The target is NOL1/NOP2/Sun domain family member 4 from Rhabditida, or possibly one domain of it. The site combines an exposed strand near its N-terminus with neighbouring helices and loops, and the binder is an 83-residue minibinder. All structures and outcomes here are computed, so even plausible effects on binding remain predictions.

Target sequence: FIGWWLLDGGSIIPVLALDLQAGDNVLDMCSAPGGKSLLIAQTGLFDKLTCTDAKLSRIGQLRRGLSMYIPSDAEEASKIIIKRRDSSIFDGWADEGIYDKVLVDAPCTTDRLAVNQDEGNLFSPAMTQTRLNLPQLQVKLVVNAIRSLKIGGSIVYSTCSLSPMQNDAVIENAAVIAEQEFGIKCIEKPLVQLRNHLIPSGLFRFAKNYQRGLLVVPYILSNFGPMYVAKLQRIR

Starting binder: MEELRERLRARFDESGGLVFFPPPRSPDEPYRIILFAPIPGSNKLLVVSLRIRSTADIRRVRAIVDRDATPEEIVEALRRAAR

Structure prediction before any mutation:
């Protein structure tokens, strides 16, 4: 399959960070509309790719998007499973310990929208509730992603947000919950090698002081991002 | 093809993007991702091809092409730059 998908170039970074290997069992937990799932598919480095999303409308979008670029008779098509699932629900979580790699490209809000809400000195009840609930949702997704890992497997968590409450705080809280509630230990994996490979391309700029994770910041030439990326490996 | 060119042209007016290629014929070969972005003040694109084996082994090639370059012209420019 050859084609063009108009996608923010920063979106390649979470997929590269997965460090896919031939034979991997892969989950794209928040897959719709499907750009990162297509990136994973074009690597050929998986035995099975499971793509999920919580809403039926987003699943329909995902199916249409993938079918446009992946021929139904291609080998990759038989390896891709699409299903609707709310991956934030702890009770009855069935996919324990089965994936080598899990991508959590989480629902998030942009800082531009948050600035606009501050201008009137008024809280919008709908927007305030979304901002308060989003880190809780993100933590639940990451905890279930960690629960889904084989020992030695890795998750990659990504957002379009500059907010520490949606980024580092989510990773820290999810790691604590995974250990305390489920007995699962993870370690953060550095992404500095990946950053060093991408800087000379001239297409990416990264925030300073990130040694394990990455924060892509918009740059006047390419305007990619923002994109936060962090990686955890399950060791127990 | 004509639809893809129209989508690509619209992207040039806003920001960069990427091109998907078929997976490698063998699992021993690196997979490829091609990125592009408009160069401000010109009718040119910066195009970057990444050949990836792992996060520790990524090779890159850069080329500059006309904004209206076909996918075939982009691939040929990248091959030429790799030599």
């Amino acid at each position: 399959f050859i084609g063009w998908w108009l996608l923010d170039g920063g979106s390649i970074i979470p997929v590269l960070a997965l460090d896919l290997q031939a034979g991997d069992n892969v989950l794209d937990m928040c897959s719709a509309p499907g750009g990162k799932s297509l990136l994973i598919a074009q690597t050929g480095l998986f035995d099975k790719l499971t793509c999920t999303d919580a809403k039926l409308s987003r699943i329909g979008q995902l199916r249409r998007g993938l079918s446009m670029y992946i021929p139904s008779d291609a080998e990759e098509a038989s390896k891709i499973i699409i299903k609707r699932r709310d991956s934030s629900i702890f009770d009855g979580w069935a996919d324990e310990g089965i994936y080598d790699k899990v991508l959590v490209d989480a629902p998030c809000t942009t800082d531009r929208l948050a600035v606009n809400q501050d201008e009137g000195n008024l809280f919008s009840p709908a927007m305030t509730q979304t901002r308060l609930n989003l880190p809780q949702l993100q933590v639940k997704l990451v905890v279930n992603a960690i629960r889904s890992l084989k020992i030695g497997g890795s998750i990659v968590y990504s957002t379009c947000s500059l907010s520490p409450m949606q980024n580092d705080a989510v990773i820290e809280n999810a790691a604590v919950i995974a250990e305390q509630e489920f007995g699962i230990k993870c370690i953060e994996k550095p992404l500095v090698q990946l950053r060093n490979h991408l800087i000379p391309s001239g297409l990416f700029r990264f925030a300073k002081n990130y040694q394990r994770g990455l924060l892509v910041v918009p740059y006047i030439l390419s305007n990619f991002g923002p994109m936060y990326v962090a990686k955890l490996q399950r060791i127990r | 093809m004509e639809e893809l060119r129209e989508r690509l042209r619209a992207r040039f007016d806003e920001s960069g993007g990427l091109v998907f290629f078929p997976p490698p014929r063998s699992p021993d070969e690196p997979y490829r991702i091609i990125l592009f972005a408009p160069i401000p003040g010109s009718n040119k694109l910066l195009v970057v091809s990444l050949r990836i084996r792992s996060t520790a082994d990524i090779r890159r090639v850069r080329a500059i092409v006309d904004r209206d370059a076909t996918p075939e012209e982009i691939v040929e420019a990248l091959r030429r730059a790799a030599r």

Each variant is made from the current lead, initially the starting binder, and compared with it.

## Variant 1: L4Y

Predicted binding after L4Y is about unchanged. In the binder's first helix, leucine lies against the target's W4. The tyrosine instead hydrogen-bonds to the backbone of target L16 and meets L194 and H197, but in a different pose that offers no clear advantage. The starting binder stays.

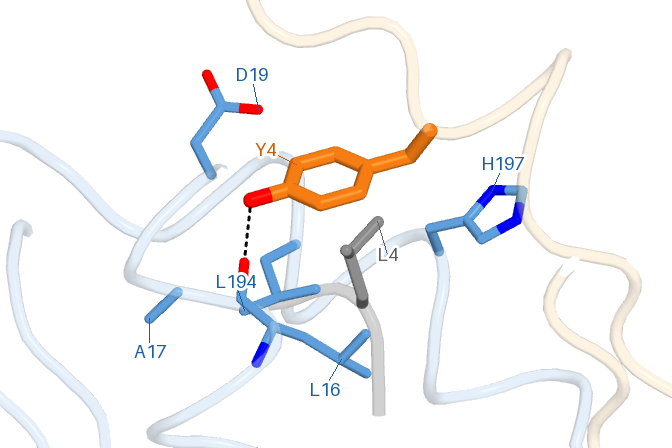
L4Y near target L16, L194 and H197, with the old binder laid onto the new pose (old side chain gray, new one orange, target residues blue). In every panel, a dashed line is a polar contact in that particular model; the description keeps to bonds found in a majority of the models.

## Variant 2: L18D, F21I, F36L, R62K

The model suggests that L18D, F21I, F36L and R62K together lower affinity. The original residues contact the target's L7, Q42, W4 and S201, respectively, while the variant cannot be placed reliably. Putting a carboxylate beside a leucine is a plausible cost, though nothing isolates it. The set is dropped.

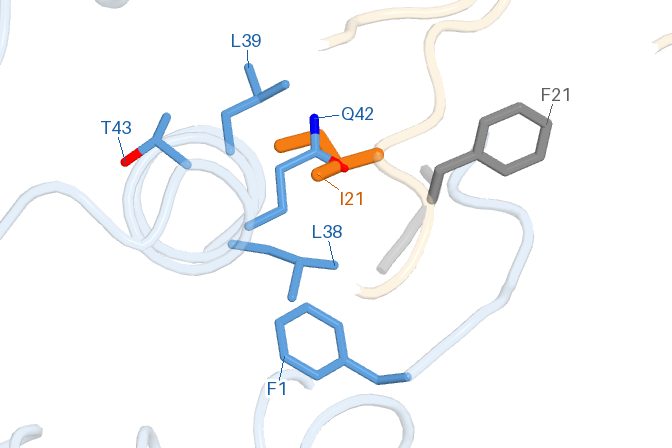
F21I near target L38, L39 and Q42, with the variant laid onto the earlier pose.

## Variant 3: F20Y, A37S, L50F

In the model, F20Y, A37S and L50F strengthen the interface. On the binder's third strand, L50 hardly reaches the target, whereas phenylalanine settles against its I12, L198, S201 and L203. Binder Y20 trades contacts with target L38 and Q42 for W4, and S37 only grazes the surface around target S222. Better filling of a hydrophobic patch may explain the gain, but the credit is shared. This becomes the current lead.

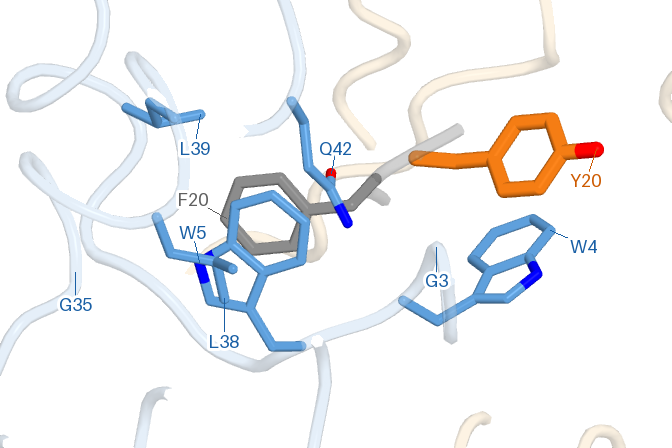
F20Y with target G3, W4, W5, L38 and Q42.

## Variant 4: L18Y, V48P, T55I

Computed binding falls sharply after L18Y, V48P and T55I, and no convincing pose emerges. In the lead, L18 lies along target W4, W5 and L6, V48 touches target S201 and L203, and T55's backbone hydrogen-bonds to target D19. Proline lacks an amide hydrogen and could disrupt the binder's third strand, though the other changes may contribute. None is kept.

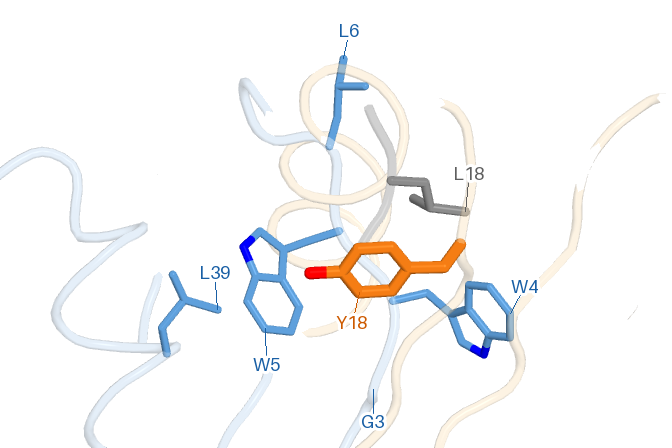
L18Y near target W4, W5 and L6, with the variant laid onto the earlier pose.

## Variant 5: F21L, I33K, V48A, A56G

The model puts affinity far lower with F21L, I33K, V48A and A56G, and the binding mode is uncertain. Lysine brings charge to a strand position facing target I12. The other changes trim residues that meet target W5, L39 and Q42 (position 21), L203 (48) and H197 (56). Lost hydrophobic packing is a likely cause, and the lead stands.

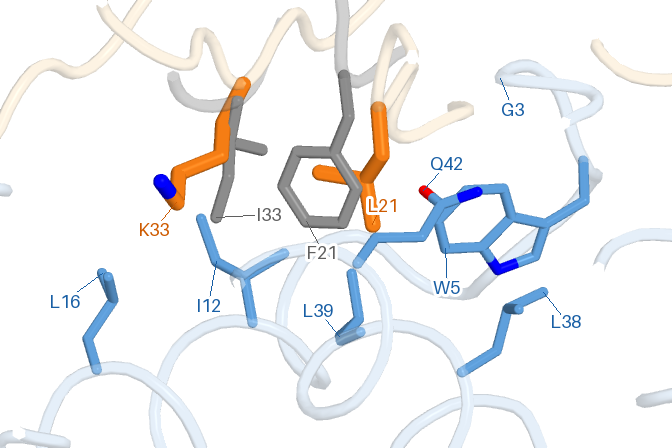
F21L and I33K near target W5, I12, L39 and Q42, with the variant laid onto the earlier pose.

## Variant 6: L18F

L18F is predicted to strengthen the interface. Where leucine lies along target W4 to L6, phenylalanine reaches among W5, L7, L38 and L39, and its backbone pairs with W5. Binder G16 and Y20 also gain backbone hydrogen bonds to target L7 and G3, while G17 loses its bond to L7. The ring seems to anchor the binder's first strand alongside the target's. This single change gives the new lead.

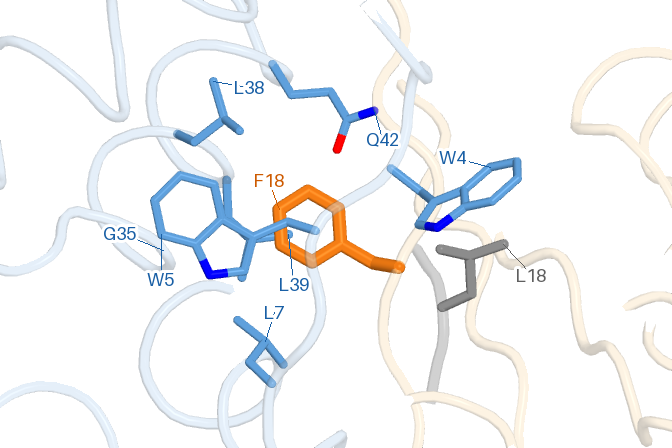
L18F with target W5, L7, L38 and L39.

## Variant 7: S54D

Expected binding is reduced after S54D. The serine, on the third strand, just brushes target D19, and aspartate holds no lasting contact. The pose shifts, and binder G16 and F18 lose their backbone pairing. Repulsion from D19 is conceivable, but the contacts do not establish it. The change is dropped.

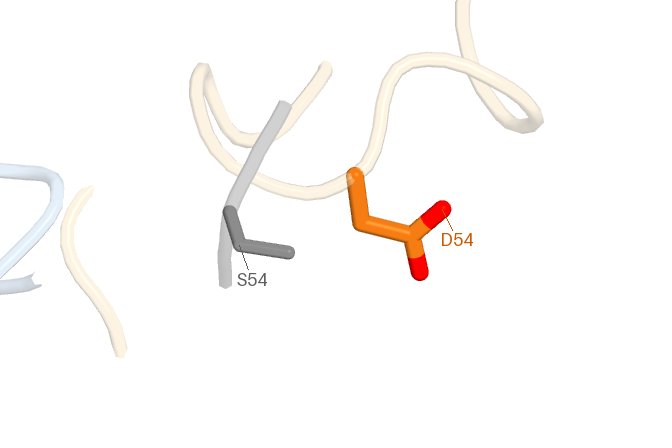
S54D, with the old binder laid onto the new pose and no target residue close enough to draw.

## Variant 8: Y20F, F21E, T55A, R62L

The model suggests that Y20F, F21E, T55A and R62L leave affinity much lower. The lead's Y20 sits against target L38, Q42 and Y69 and hydrogen-bonds to target E76, which a phenylalanine side chain cannot do. The binder docks differently, with F20 on target T43 and L45, while positions 21, 55 and 62 lose their hold on target Q42, D19 and S201. Blame cannot be divided, and the lead stays.

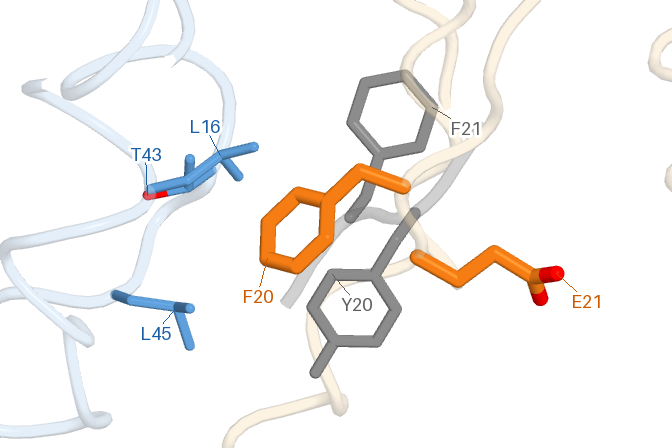
Y20F and F21E with target L16, T43 and L45, the old binder laid onto the new pose.

## Variant 9: V19F, Y31K, P71A

With V19F, Y31K and P71A, the modelled interface is far weaker. Positions 19 and 71 both leave target W4, the first for L7, I12 and L39, the second for F1. On the second strand, K31 forms a salt bridge with target E76 but abandons the tyrosine's contacts with L16, T43 and L45. An exposed ion pair may be poor compensation for that packing. The set is discarded.

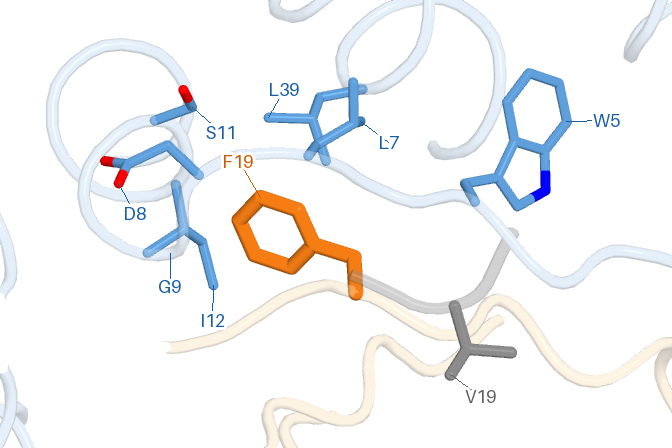
V19F with target L7, I12 and L39.

## Variant 10: T55A

Predicted binding drops after T55A. This loop threonine rests against target D19 and bonds to it through the backbone, whereas the alanine loses contact in a different pose. Alanine offers the same backbone groups, so the side-chain chemistry does not readily explain the move. The lead is retained.

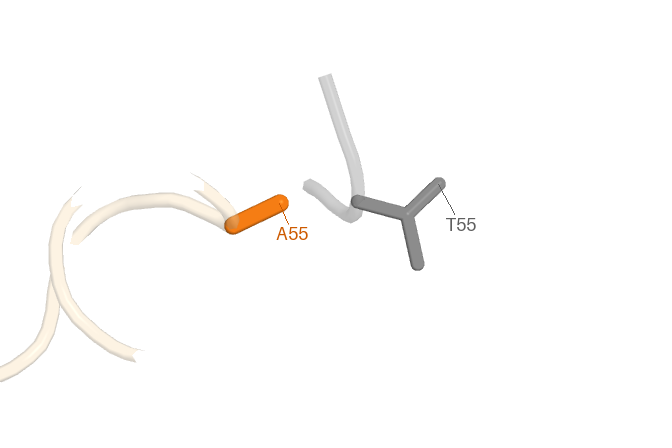
T55A, with the old binder laid onto the new pose and no target residue close enough to draw.

## Variant 11: F21L, T55A, R60Q, E76R

The model suggests that F21L, T55A, R60Q and E76R raise affinity. On the fourth strand, Q60 keeps arginine's contacts with target P200 and S201 and adds hydrogen bonds to the backbones of H197 and S201, a role that suits an amide. Binder L21 and A55 preserve their backbone bonds to target Q42 and D19, so the effect of T55A depends on context. Binder R76 makes no persistent contact. Q60 is an attractive but unproven explanation, and all four changes enter the lead.

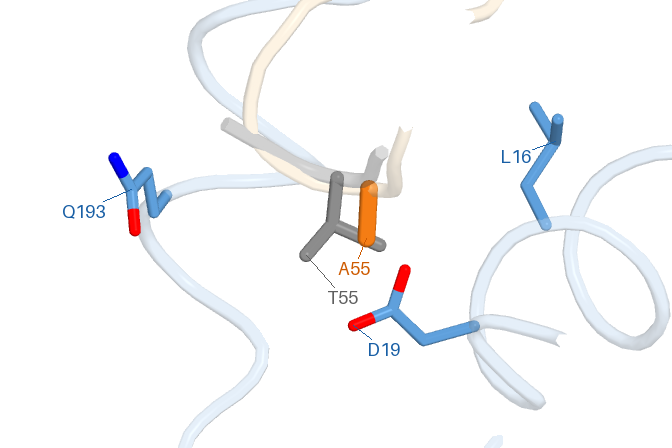
T55A with target L16, D19 and Q193.

## Variant 12: S54D, D57S, R59D

S54D, D57S and R59D weaken the computed interface. Position 54 still skims target D19, position 57 loses a faint contact with target H197, and position 59 stays clear of the target. Binder V19 and Y20 let go of target W4 and I70, but these distant losses have no obvious cause. The changes are not carried forward.

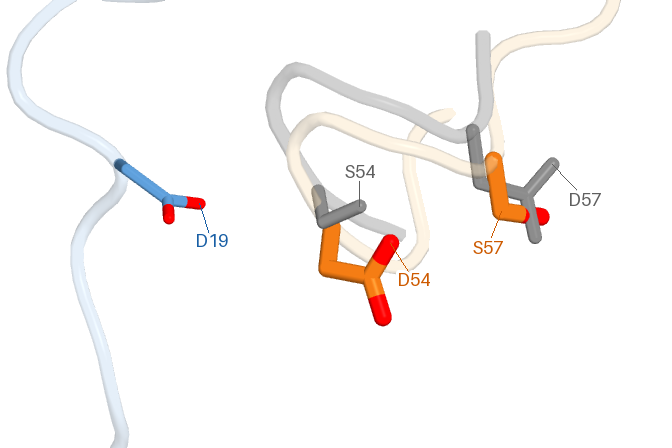
S54D and D57S with target D19.

## Variant 13: I39L, S54D, I74V

Binding after I39L, S54D and I74V is predicted to be about the same. V74, in the second helix, gains contact with target W4, while L39 loses a marginal one with target L221 and binder Y20 loses its bond to target E76. D54 remains at the fringe of target D19, so aspartate here does not always bring a net loss. The lead stays.

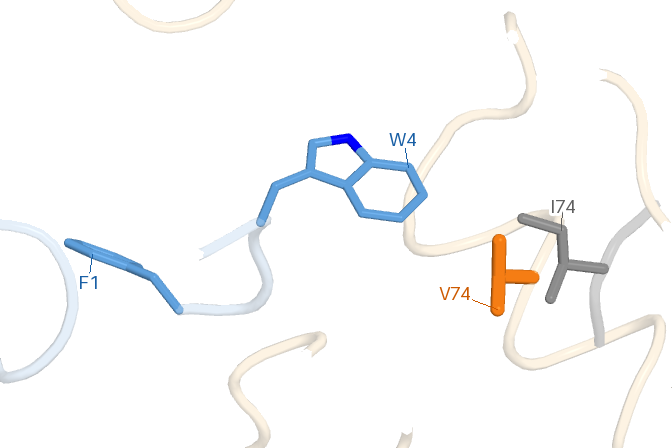
I74V with target F1 and W4.

## Variant 14: R11D, G17W, Y20H, Q60L

The model gives far lower affinity for R11D, G17W, Y20H and Q60L. In a different pose, H20 meets target L16 in place of tyrosine's broad site around L38, Q42 and Y69. Binder D11 leaves target L6, and W17 finds no stable partner despite its bulk. Leucine at 60 cannot make glutamine's side-chain hydrogen bonds and disengages. Several anchors go at once, and the variant is dropped.

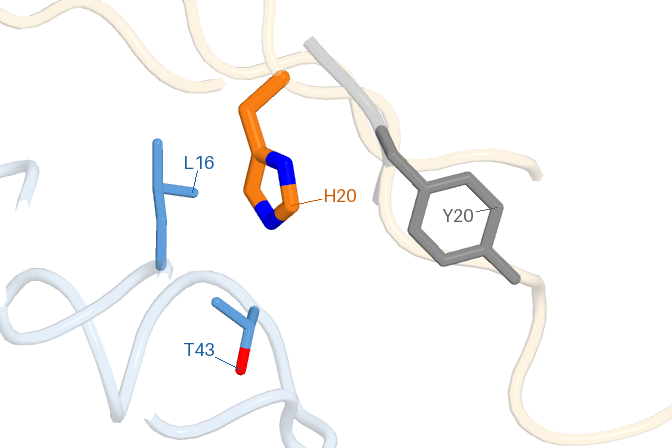
Y20H with target L16 and T43, the old binder laid onto the new pose.

## Variant 15: R7K, F18S, S37A, F50L

R7K, F18S, S37A and F50L greatly weaken the predicted interface, and the pose shifts. Binder S18 merely grazes target L6 and L7, losing the ring's packing and the backbone pairing with W5. Binder L50 scarcely reaches target I12 and L198, A37 loses serine's hydrogen bond to target S222, and position 7 stays peripheral. Removing both rings probably matters most, though neither is tested alone here. The lead is unchanged.

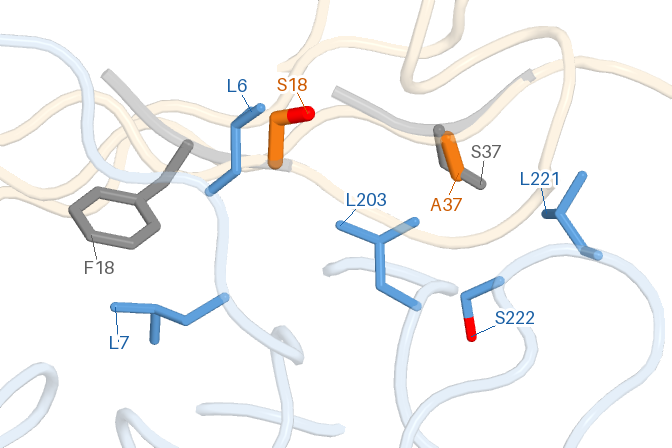
F18S and S37A with target L6, L7, L203 and S222, the old binder laid onto the new pose.

## What the target wants

The best design is variant 11, carrying L18F, F20Y, F21L, A37S, L50F, T55A, R60Q and E76R. It is predicted to bind far better than the start, with a confidently modelled interface.

Final binder: MEELRERLRARFDESGGFVYLPPPRSPDEPYRIILFSPIPGSNKLLVVSFRIRSAADIRQVRAIVDRDATPEEIVRALRRAAR

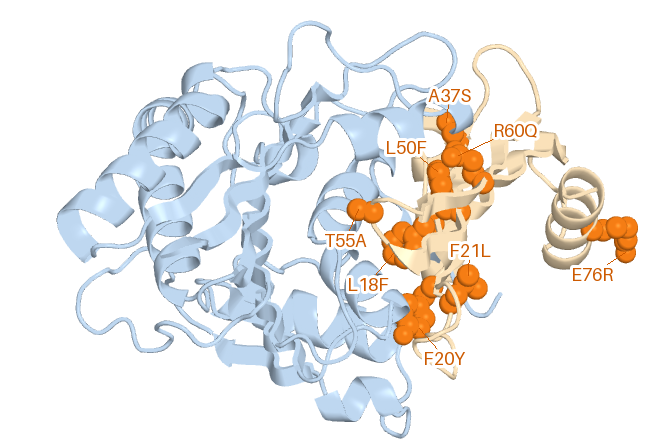
The final complex, with the target pale blue, the binder pale orange and side chains that differ from the start as orange spheres.

The predictions favor backbone pairing of binder positions 16, 18 and 20 with target L7, W5 and G3. Phenylalanine at 18, against target W5, L7, L38 and L39, is the only gain traced to a single change. Tyrosine suits 20, where it can both cover target L38 and Y69 and hydrogen-bond to target E76.

Across the binder's sheet, they favor Y31 against target T43 and L45, and hydrophobic side chains at 33, 35, 48 and 50 over target I12, L198 and L203, with an aromatic ring at 50. At the rim, serine at 37 and glutamine at 60 supply hydrogen bonds to target S222 and the backbones of H197 and S201.

The changes to avoid, judging from combined variants, are charges at binder positions 18, 31 or 33, smaller residues at 18 or 50, and proline or alanine at 48. Aspartate at 54 never appears in a variant predicted to improve binding.